Reshaping a nanobody against a Streptosporangiales transposase

Target, a transposase sequence from Streptosporangiales: MRSRWIGPDGYEIVPARIGGRQVLRVQRYGDFVADCLSVEEVAQYVDLADLCEVIPLPVRRDDTQTAVR

Starting nanobody (VHH): QVQLVESGGGLVQPGGSLRLSCAASGITFRGNVLGWYRQAPGKQRELVARSISVSRSEYADSVKGRFTISRDNDKSTVYLQMNSLKPEDTAVYYCNIIYLDEERFKIADSWGQGTQVTVSS

Structure prediction before any mutation:
Amino acid sequence: MRSRWIGPDGYEIVPARIGGRQVLRVQRYGDFVADCLSVEEVAQYVDLADLCEVIPLPVRRDDTQTAVR
Amino acid sequence: QVQLVESGGGLVQPGGSLRLSCAASGITFRGNVLGWYRQAPGKQRELVARSISVSRSEYADSVKGRFTISRDNDKSTVYLQMNSLKPEDTAVYYCNIIYLDEERFKIADSWGQGTQVTVSS
């Protein structure tokens, strides 16, 4: 599972791949804005201090399953 | 492994100047965001200055016109020139880098141990 980052004004940063290369994909209100190779490039669109990291939680199973893992 | 080491702190009289340095190892500065933060006793750590690139910097309002951040990407060193120091600038100053951790592929940061600046008559 990989983090994504939420910023103001509908900005979201998600990991993505282009060919064999991983990038930070900048989106705004769900629309593609840019693929970035560095935090400096992301900073052109959002203030890095305004980003909040979101770590996806595992999909919730029914209550009868063991929660280990 | 990213390591940051600050130096240049000390005791200075009001109106004086100091230059802080932060040397990095295990990382290059190109594409990364460097900053100086400070924390006074009993207060929260606060941003002082940020170098987003060699040509783009940001400052806290309380230090504009008095402090200057600069970086030398070839030496992996970031500087804070502090002029016209005031007693309220007394704090521990920390170097920070925000970077892409390629092993985990996430935005990460690292901090130095801090250097004390004391402005006192």

The site combined the target's helices (Val39, Glu40, Ala43, Leu48), strands (Trp5, Pro15, Gln22 to Leu24, Glu53) and nearby loops. The nanobody's CDR1 and CDR2 met the helical side, while CDR3 reached across to the strands. Residues are numbered sequentially along each chain, without an antibody numbering scheme.

All structures and outcomes here were computed, and none was measured. Each mutant was built from and compared with the template, meaning the best design up to that point. Every substitution was in the nanobody.

Mutant 1. With p.Gly31Gln in CDR1, predicted binding was essentially unchanged. Gly31 had made backbone-to-backbone hydrogen bonds with the target's Val39 and Glu40. Glutamine kept the Glu40 bonding and rested against target Ser38, but lost the Val39 bond. The trade may have been an even one, and glycine stayed.

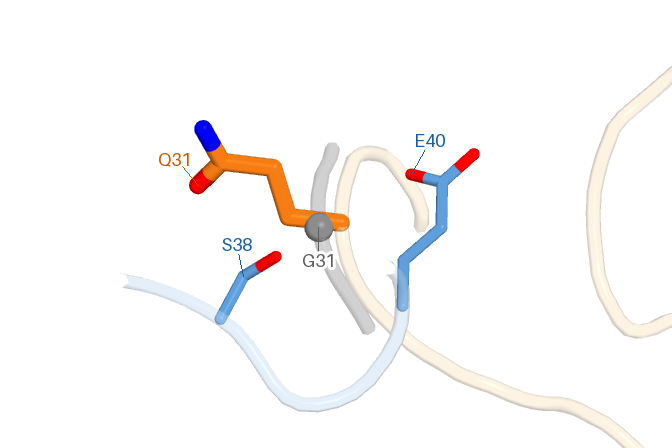
The p.Gly31Gln substitution beside Ser38 and Glu40, with the old side chain gray, the new one orange and target residues blue. Each close-up shows one of several predicted models, with close polar atoms joined by dashes; a bond that most other predictions lack is treated as absent in the text.

Mutant 2. The CDR3 substitution p.Lys106Asn made the nanobody less likely to bind, by the model. Lys106 had lain against the target's Trp5 and formed a salt bridge with its Glu53. Asparagine is shorter and uncharged, so it cannot supply that bridge. The mutant had no reliable placement and was dropped.

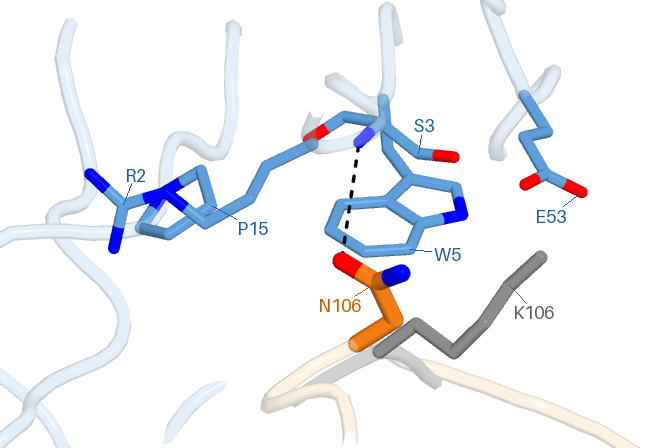
The p.Lys106Asn substitution, with target Ser3, Trp5 and Glu53.

Mutant 3. Also in CDR3, p.Asp109Glu was predicted to be neutral. Neither acid made a lasting contact with the target, so a longer side chain with the same charge probably had little to act on. The template kept Asp109.

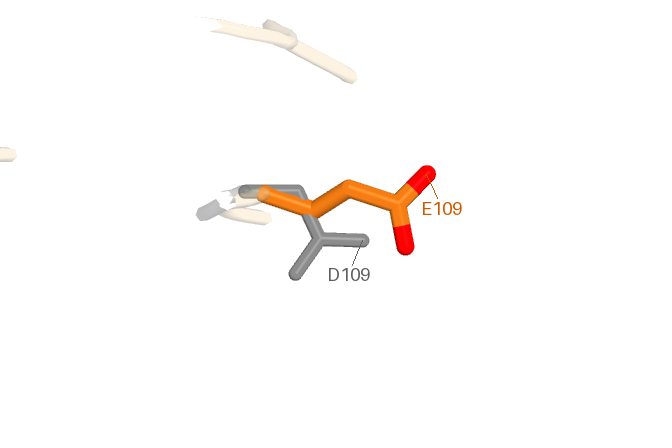
The p.Asp109Glu substitution, with no target residue near enough to draw.

Mutant 4. The CDR3 change p.Phe105Ile came out behind in the prediction. Phe105 had covered the target's Pro15, Gln22, Val23 and Leu24, whereas the mutant could not be positioned with confidence. Isoleucine is hydrophobic too, but its smaller, branched shape may have been a poor substitute for a flat ring. Phenylalanine remained.

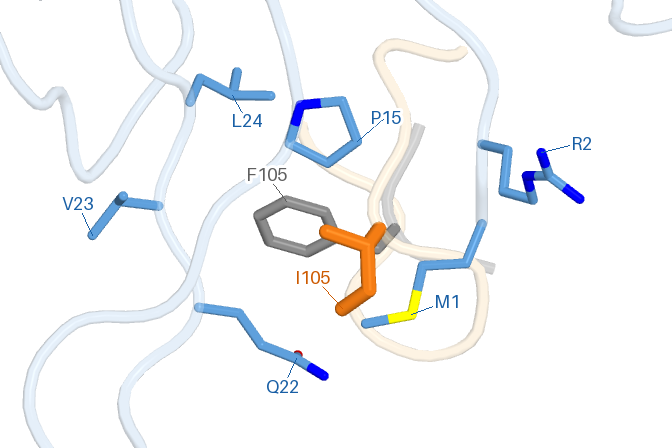
The p.Phe105Ile substitution near target Pro15, Gln22, Val23 and Leu24.

Mutant 5. Predicted binding was reduced by p.Lys106Leu, which was discarded. Leucine could in principle lie against the target's Trp5 as lysine had, but it offers Glu53 no charge, and no dependable complex emerged. Together with the asparagine result, this suggested that position 106 needed a long, positive side chain.

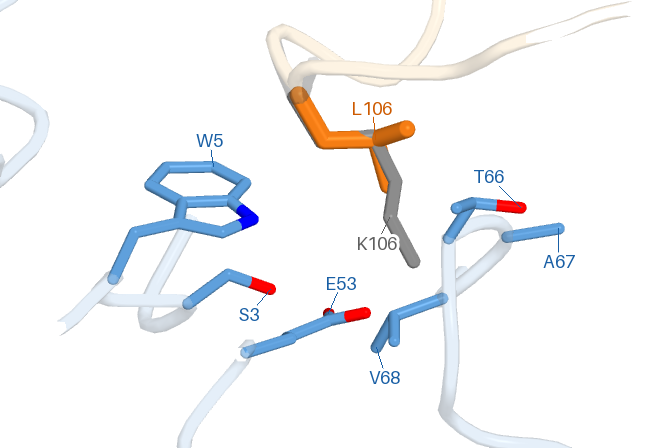
The p.Lys106Leu substitution, with target Ser3, Trp5 and Glu53.

Mutant 6. Combining p.Ile52Met in CDR2 with p.Leu100Met and p.Phe105Thr in CDR3 was expected to hurt, and the template stood. Ile52 had only grazed the target's Glu40 and Ala43, while Leu100 had leaned on its Leu24. The mutant's placement was uncertain. Losing the Phe105 ring was a plausible cause, though the methionines could have contributed.

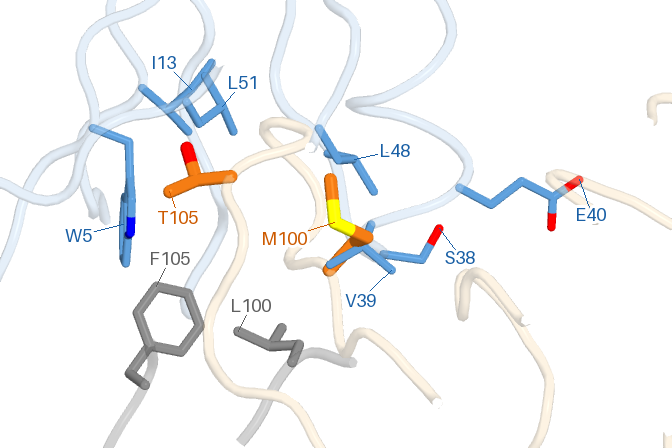
The p.Phe105Thr and p.Leu100Met substitutions, laid onto the earlier design's pose, with target Trp5, Val39 and Leu48.

Mutant 7. A set of p.Asn32Met in CDR1, p.Arg50Asn in CDR2 and p.Phe105Glu in CDR3 fell far behind in the prediction and was rejected. Asn32 had merely brushed the target's Val39 and Glu40, but Arg50 had formed a salt bridge with its Asp47. Removing that charge and putting an acid on the largely nonpolar patch under Phe105 could each explain why no convincing complex formed.

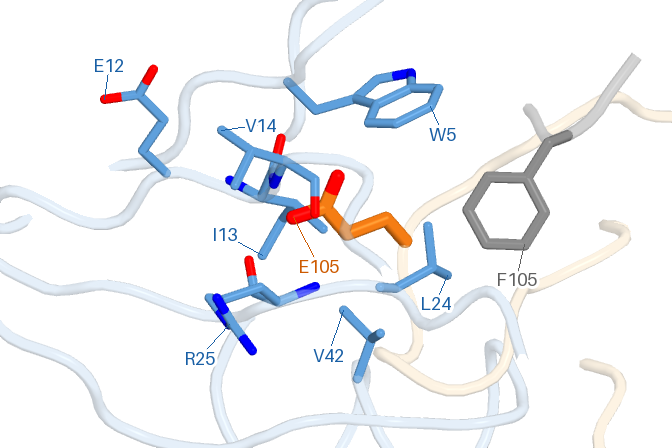
The p.Phe105Glu substitution, laid onto the earlier design's pose, with target Trp5, Ile13 and Leu24.

Mutant 8. With p.Lys106Arg, the nanobody was more likely to bind, by the model. Arginine kept the salt bridge to target Glu53, although the packing on Trp5 was absent from this structure. The contacts alone did not explain the gain, but arginine's broad guanidinium group may pair better with a carboxylate. This mutant became the template.

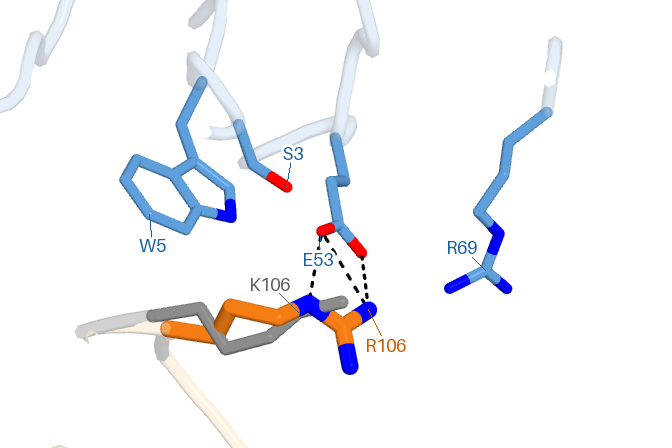
The p.Lys106Arg substitution beside target Ser3, Trp5 and Glu53.

Mutant 9. Together, p.Gly31Gln, p.Phe105Gly and p.Ile107Phe were predicted to be strongly deleterious, and none was kept. In CDR3, Ile107 had nestled among the target's Trp5, Leu24 and Val39. A ring there may have been too bulky, while glycine removed all the side-chain packing at 105. With no trustworthy structure, these effects could not be separated.

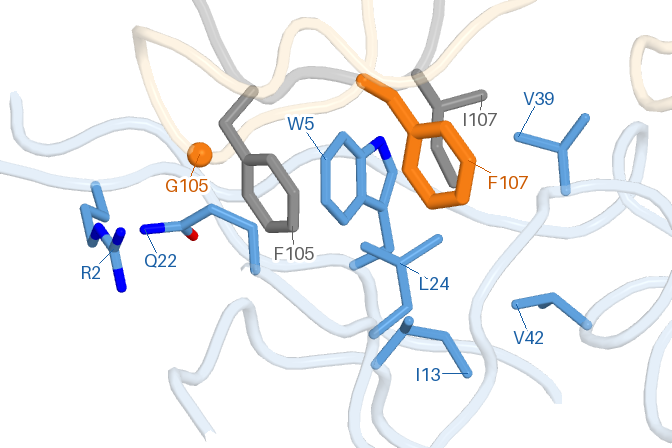
The p.Ile107Phe and p.Phe105Gly substitutions, with target Trp5, Gln22, Leu24 and Val39.

Mutant 10. The CDR3 substitutions p.Leu100Phe, p.Glu102Arg and p.Asp109Glu greatly improved predicted binding. Leu100 had touched only Leu24 on the target, but phenylalanine spread across Gln22, Val23 and Leu24. Glu102 had held no stable contact, whereas arginine packed on target Gln22, bonded to it through its own backbone, and hydrogen-bonded to the backbones of Gln22 and Leu37. Arginine's reach and hydrogen-bond donors suit exposed carbonyls. Nearby, Phe105 left the target's Val23 and Leu24 and gained Ala16, while Gly31 lost a bond to Glu40. Glu109 again had no steady partner, so positions 100 and 102 probably drove the gain, though neither was tested alone. All three entered the template.

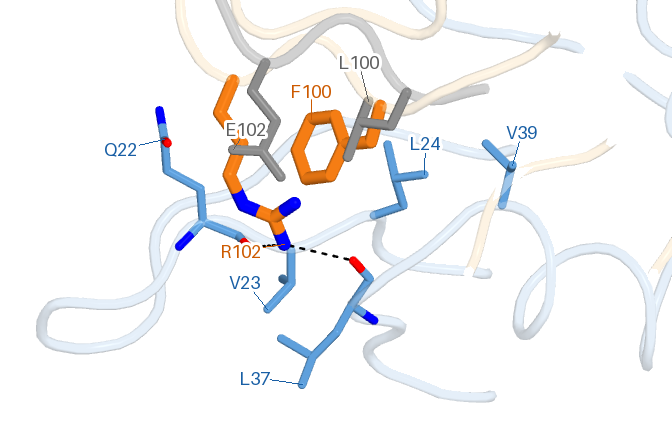
The p.Leu100Phe and p.Glu102Arg substitutions, with target Gln22, Val23, Leu24 and Leu37.

Mutant 11. On this template, p.Phe105Ile was expected to hurt and was not adopted. Isoleucine retained the ring's contacts with target Arg2, Pro15 and Gln22 but lost Ala16. The nanobody's Arg102 also lost its packing on Gln22 and the bond from its own backbone, hinting that the ring helped hold the surrounding loop in place.

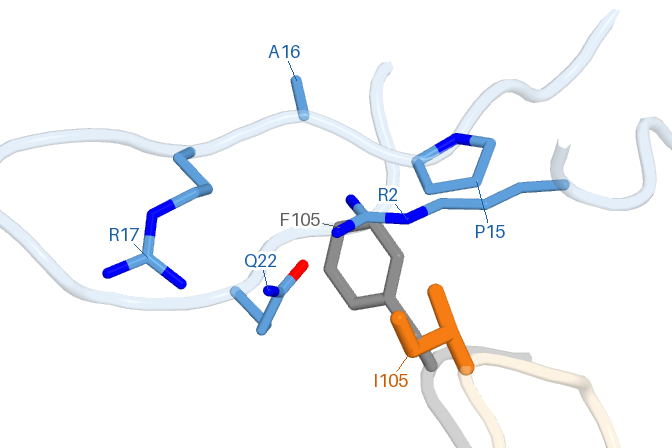
The p.Phe105Ile substitution among target Arg2, Pro15, Ala16 and Gln22.

Mutant 12. The combination of p.Gly31Gln, p.Arg104Glu and p.Phe105Ile came out behind in the prediction. In CDR3, position 104 went from no lasting contact to a bond between its backbone and target Arg2. Gln31 traded target Val39 for Ser38, Ile105 traded Ala16 for Arg17, and Phe100 gained Leu37 and Ser38. However, Arg102 let go of Gln22 entirely, which may have outweighed the additions. The template was retained.

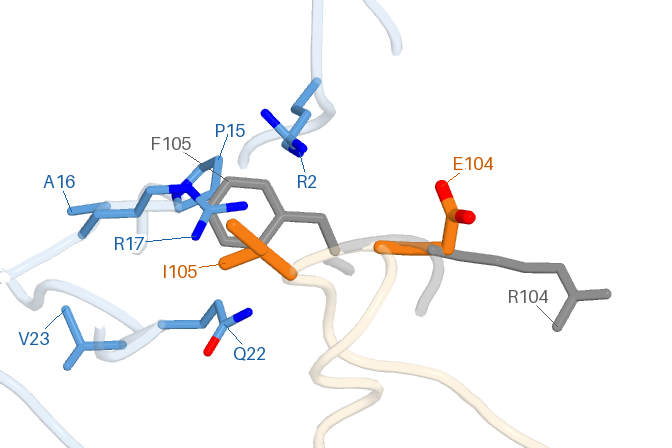
The p.Phe105Ile and p.Arg104Glu substitutions near target Arg2, Pro15, Arg17 and Gln22.

Mutant 13. In CDR1, p.Val33Ser reduced predicted binding. Valine had packed against the target's Leu48, while serine only skimmed Leu48 and Val39. A small polar group probably left this hydrophobic spot poorly covered, and Val33 stayed.

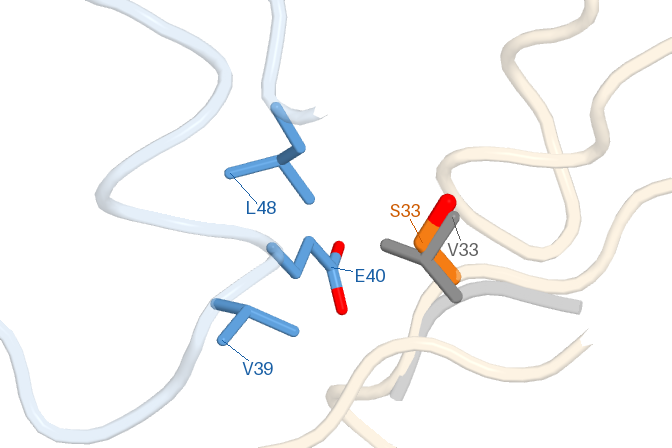
The p.Val33Ser substitution, with target Val39, Glu40 and Leu48.

Mutant 14. Tried alone on the current template, p.Gly31Gln was predicted to be deleterious and was set aside. As in mutant 1, glutamine gained target Ser38 and lost the backbone bond with Val39. That exchange had been neutral then, so its cost seemed to depend on context. Perhaps the Val39 bond mattered more once the extra bond to Glu40 had gone.

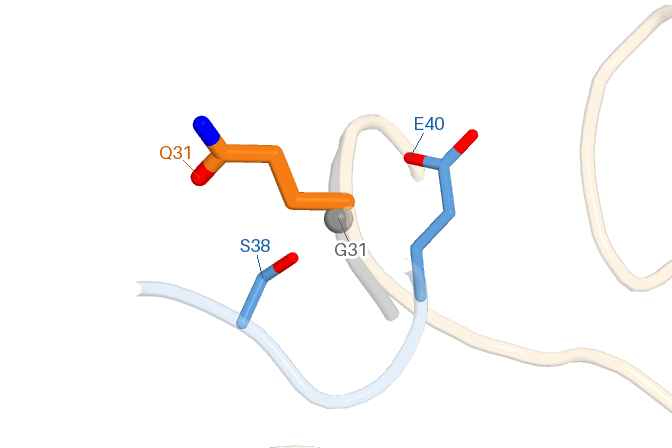
The p.Gly31Gln substitution next to target Ser38 and Glu40.

Mutant 15. With p.Gly31Pro, p.Arg56Pro and p.Arg106Phe, the nanobody was far less likely to bind, by the model, and had no reliable placement. Proline at 31 lacks the backbone NH that glycine could donate. Arg56 in CDR2 had made only glancing contact with target Ala43 and Gln44. Arg106 had by now engaged the target's Ser3 and Trp5 as well as Glu53, and phenylalanine could supply neither its hydrogen bond nor its salt bridge. Any of the three may have contributed, and all were dropped.

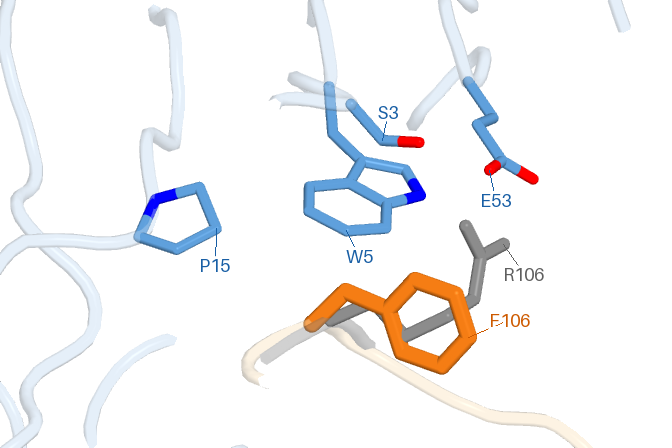
The p.Arg106Phe substitution, with target Ser3, Trp5 and Glu53.

Mutant 16. Predicted binding fell sharply with p.Phe100Arg, p.Arg102Leu and p.Phe105Trp, so the template stood. All three original residues had met the target's Gln22. The mutant put a charge where a ring had covered target Val23 and Leu24, removed the hydrogen-bonding side chain at 102 and enlarged the ring at 105. No credible complex emerged to show which mattered most.

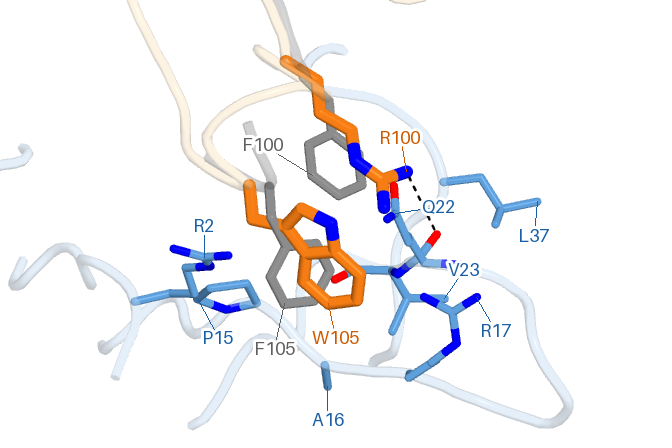
The p.Phe105Trp and p.Phe100Arg substitutions, with target Pro15, Gln22, Val23 and Leu37.

Mutant 17. The set p.Gly31Glu, p.Ile52Val and p.Phe105Asn came out far behind in the prediction and was not kept. Glu31 touched target Ser38, lost the Val39 bond and brought a negative charge near Glu40. Val52 was as peripheral as isoleucine had been. Asn105 kept target Pro15 and hydrogen-bonded to Gln22 but lost Arg2 and Ala16, suggesting that a polar bond could not replace broad packing.

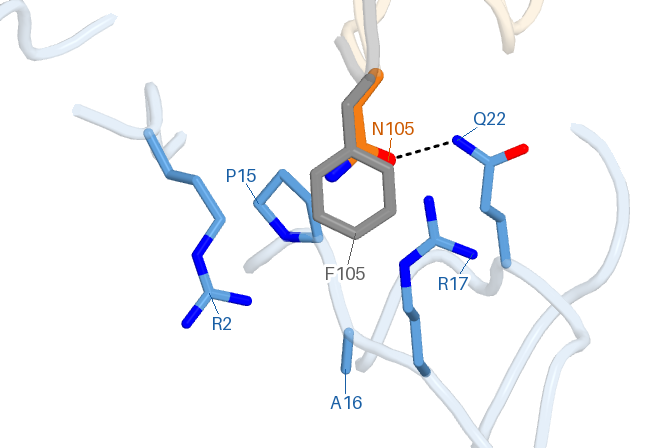
The p.Phe105Asn substitution among target Arg2, Pro15, Ala16 and Gln22.

The best design overall was mutant 10, carrying p.Leu100Phe, p.Glu102Arg, p.Lys106Arg and p.Asp109Glu. It came out far ahead of the start in the prediction, with a moderately confident interface.

Final nanobody: QVQLVESGGGLVQPGGSLRLSCAASGITFRGNVLGWYRQAPGKQRELVARSISVSRSEYADSVKGRFTISRDNDKSTVYLQMNSLKPEDTAVYYCNIIYFDRERFRIAESWGQGTQVTVSS

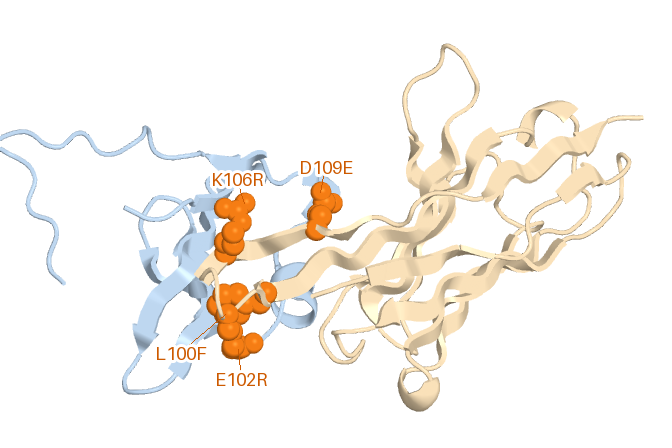
The whole final complex, with the target pale blue, the nanobody pale orange and side chains that differ from the start as orange spheres.

For this target, the predictions favored a CDR3 that combined broad packing with long, positive side chains. Phe105 covered the target's Pro15, Ala16 and Gln22, and position 106 did best as arginine, paired with Glu53. Phe100 over target Gln22 to Leu24 and Arg102 at the Gln22 and Leu37 backbones were favored jointly, while either acid served at 109.

On the helical side, the predictions favored Gly31 for backbone bonding to target Val39 and Glu40, and hydrophobic Val33 against Leu48. The nanobody's Ile98 and Ile107 added nonpolar packing and Arg50 paired with target Asp47, though none of these was tested alone. The changes to avoid, by the model, were removing the charge at 106, giving up the ring at 105, putting a small polar residue at 33 and adding a side chain at 31.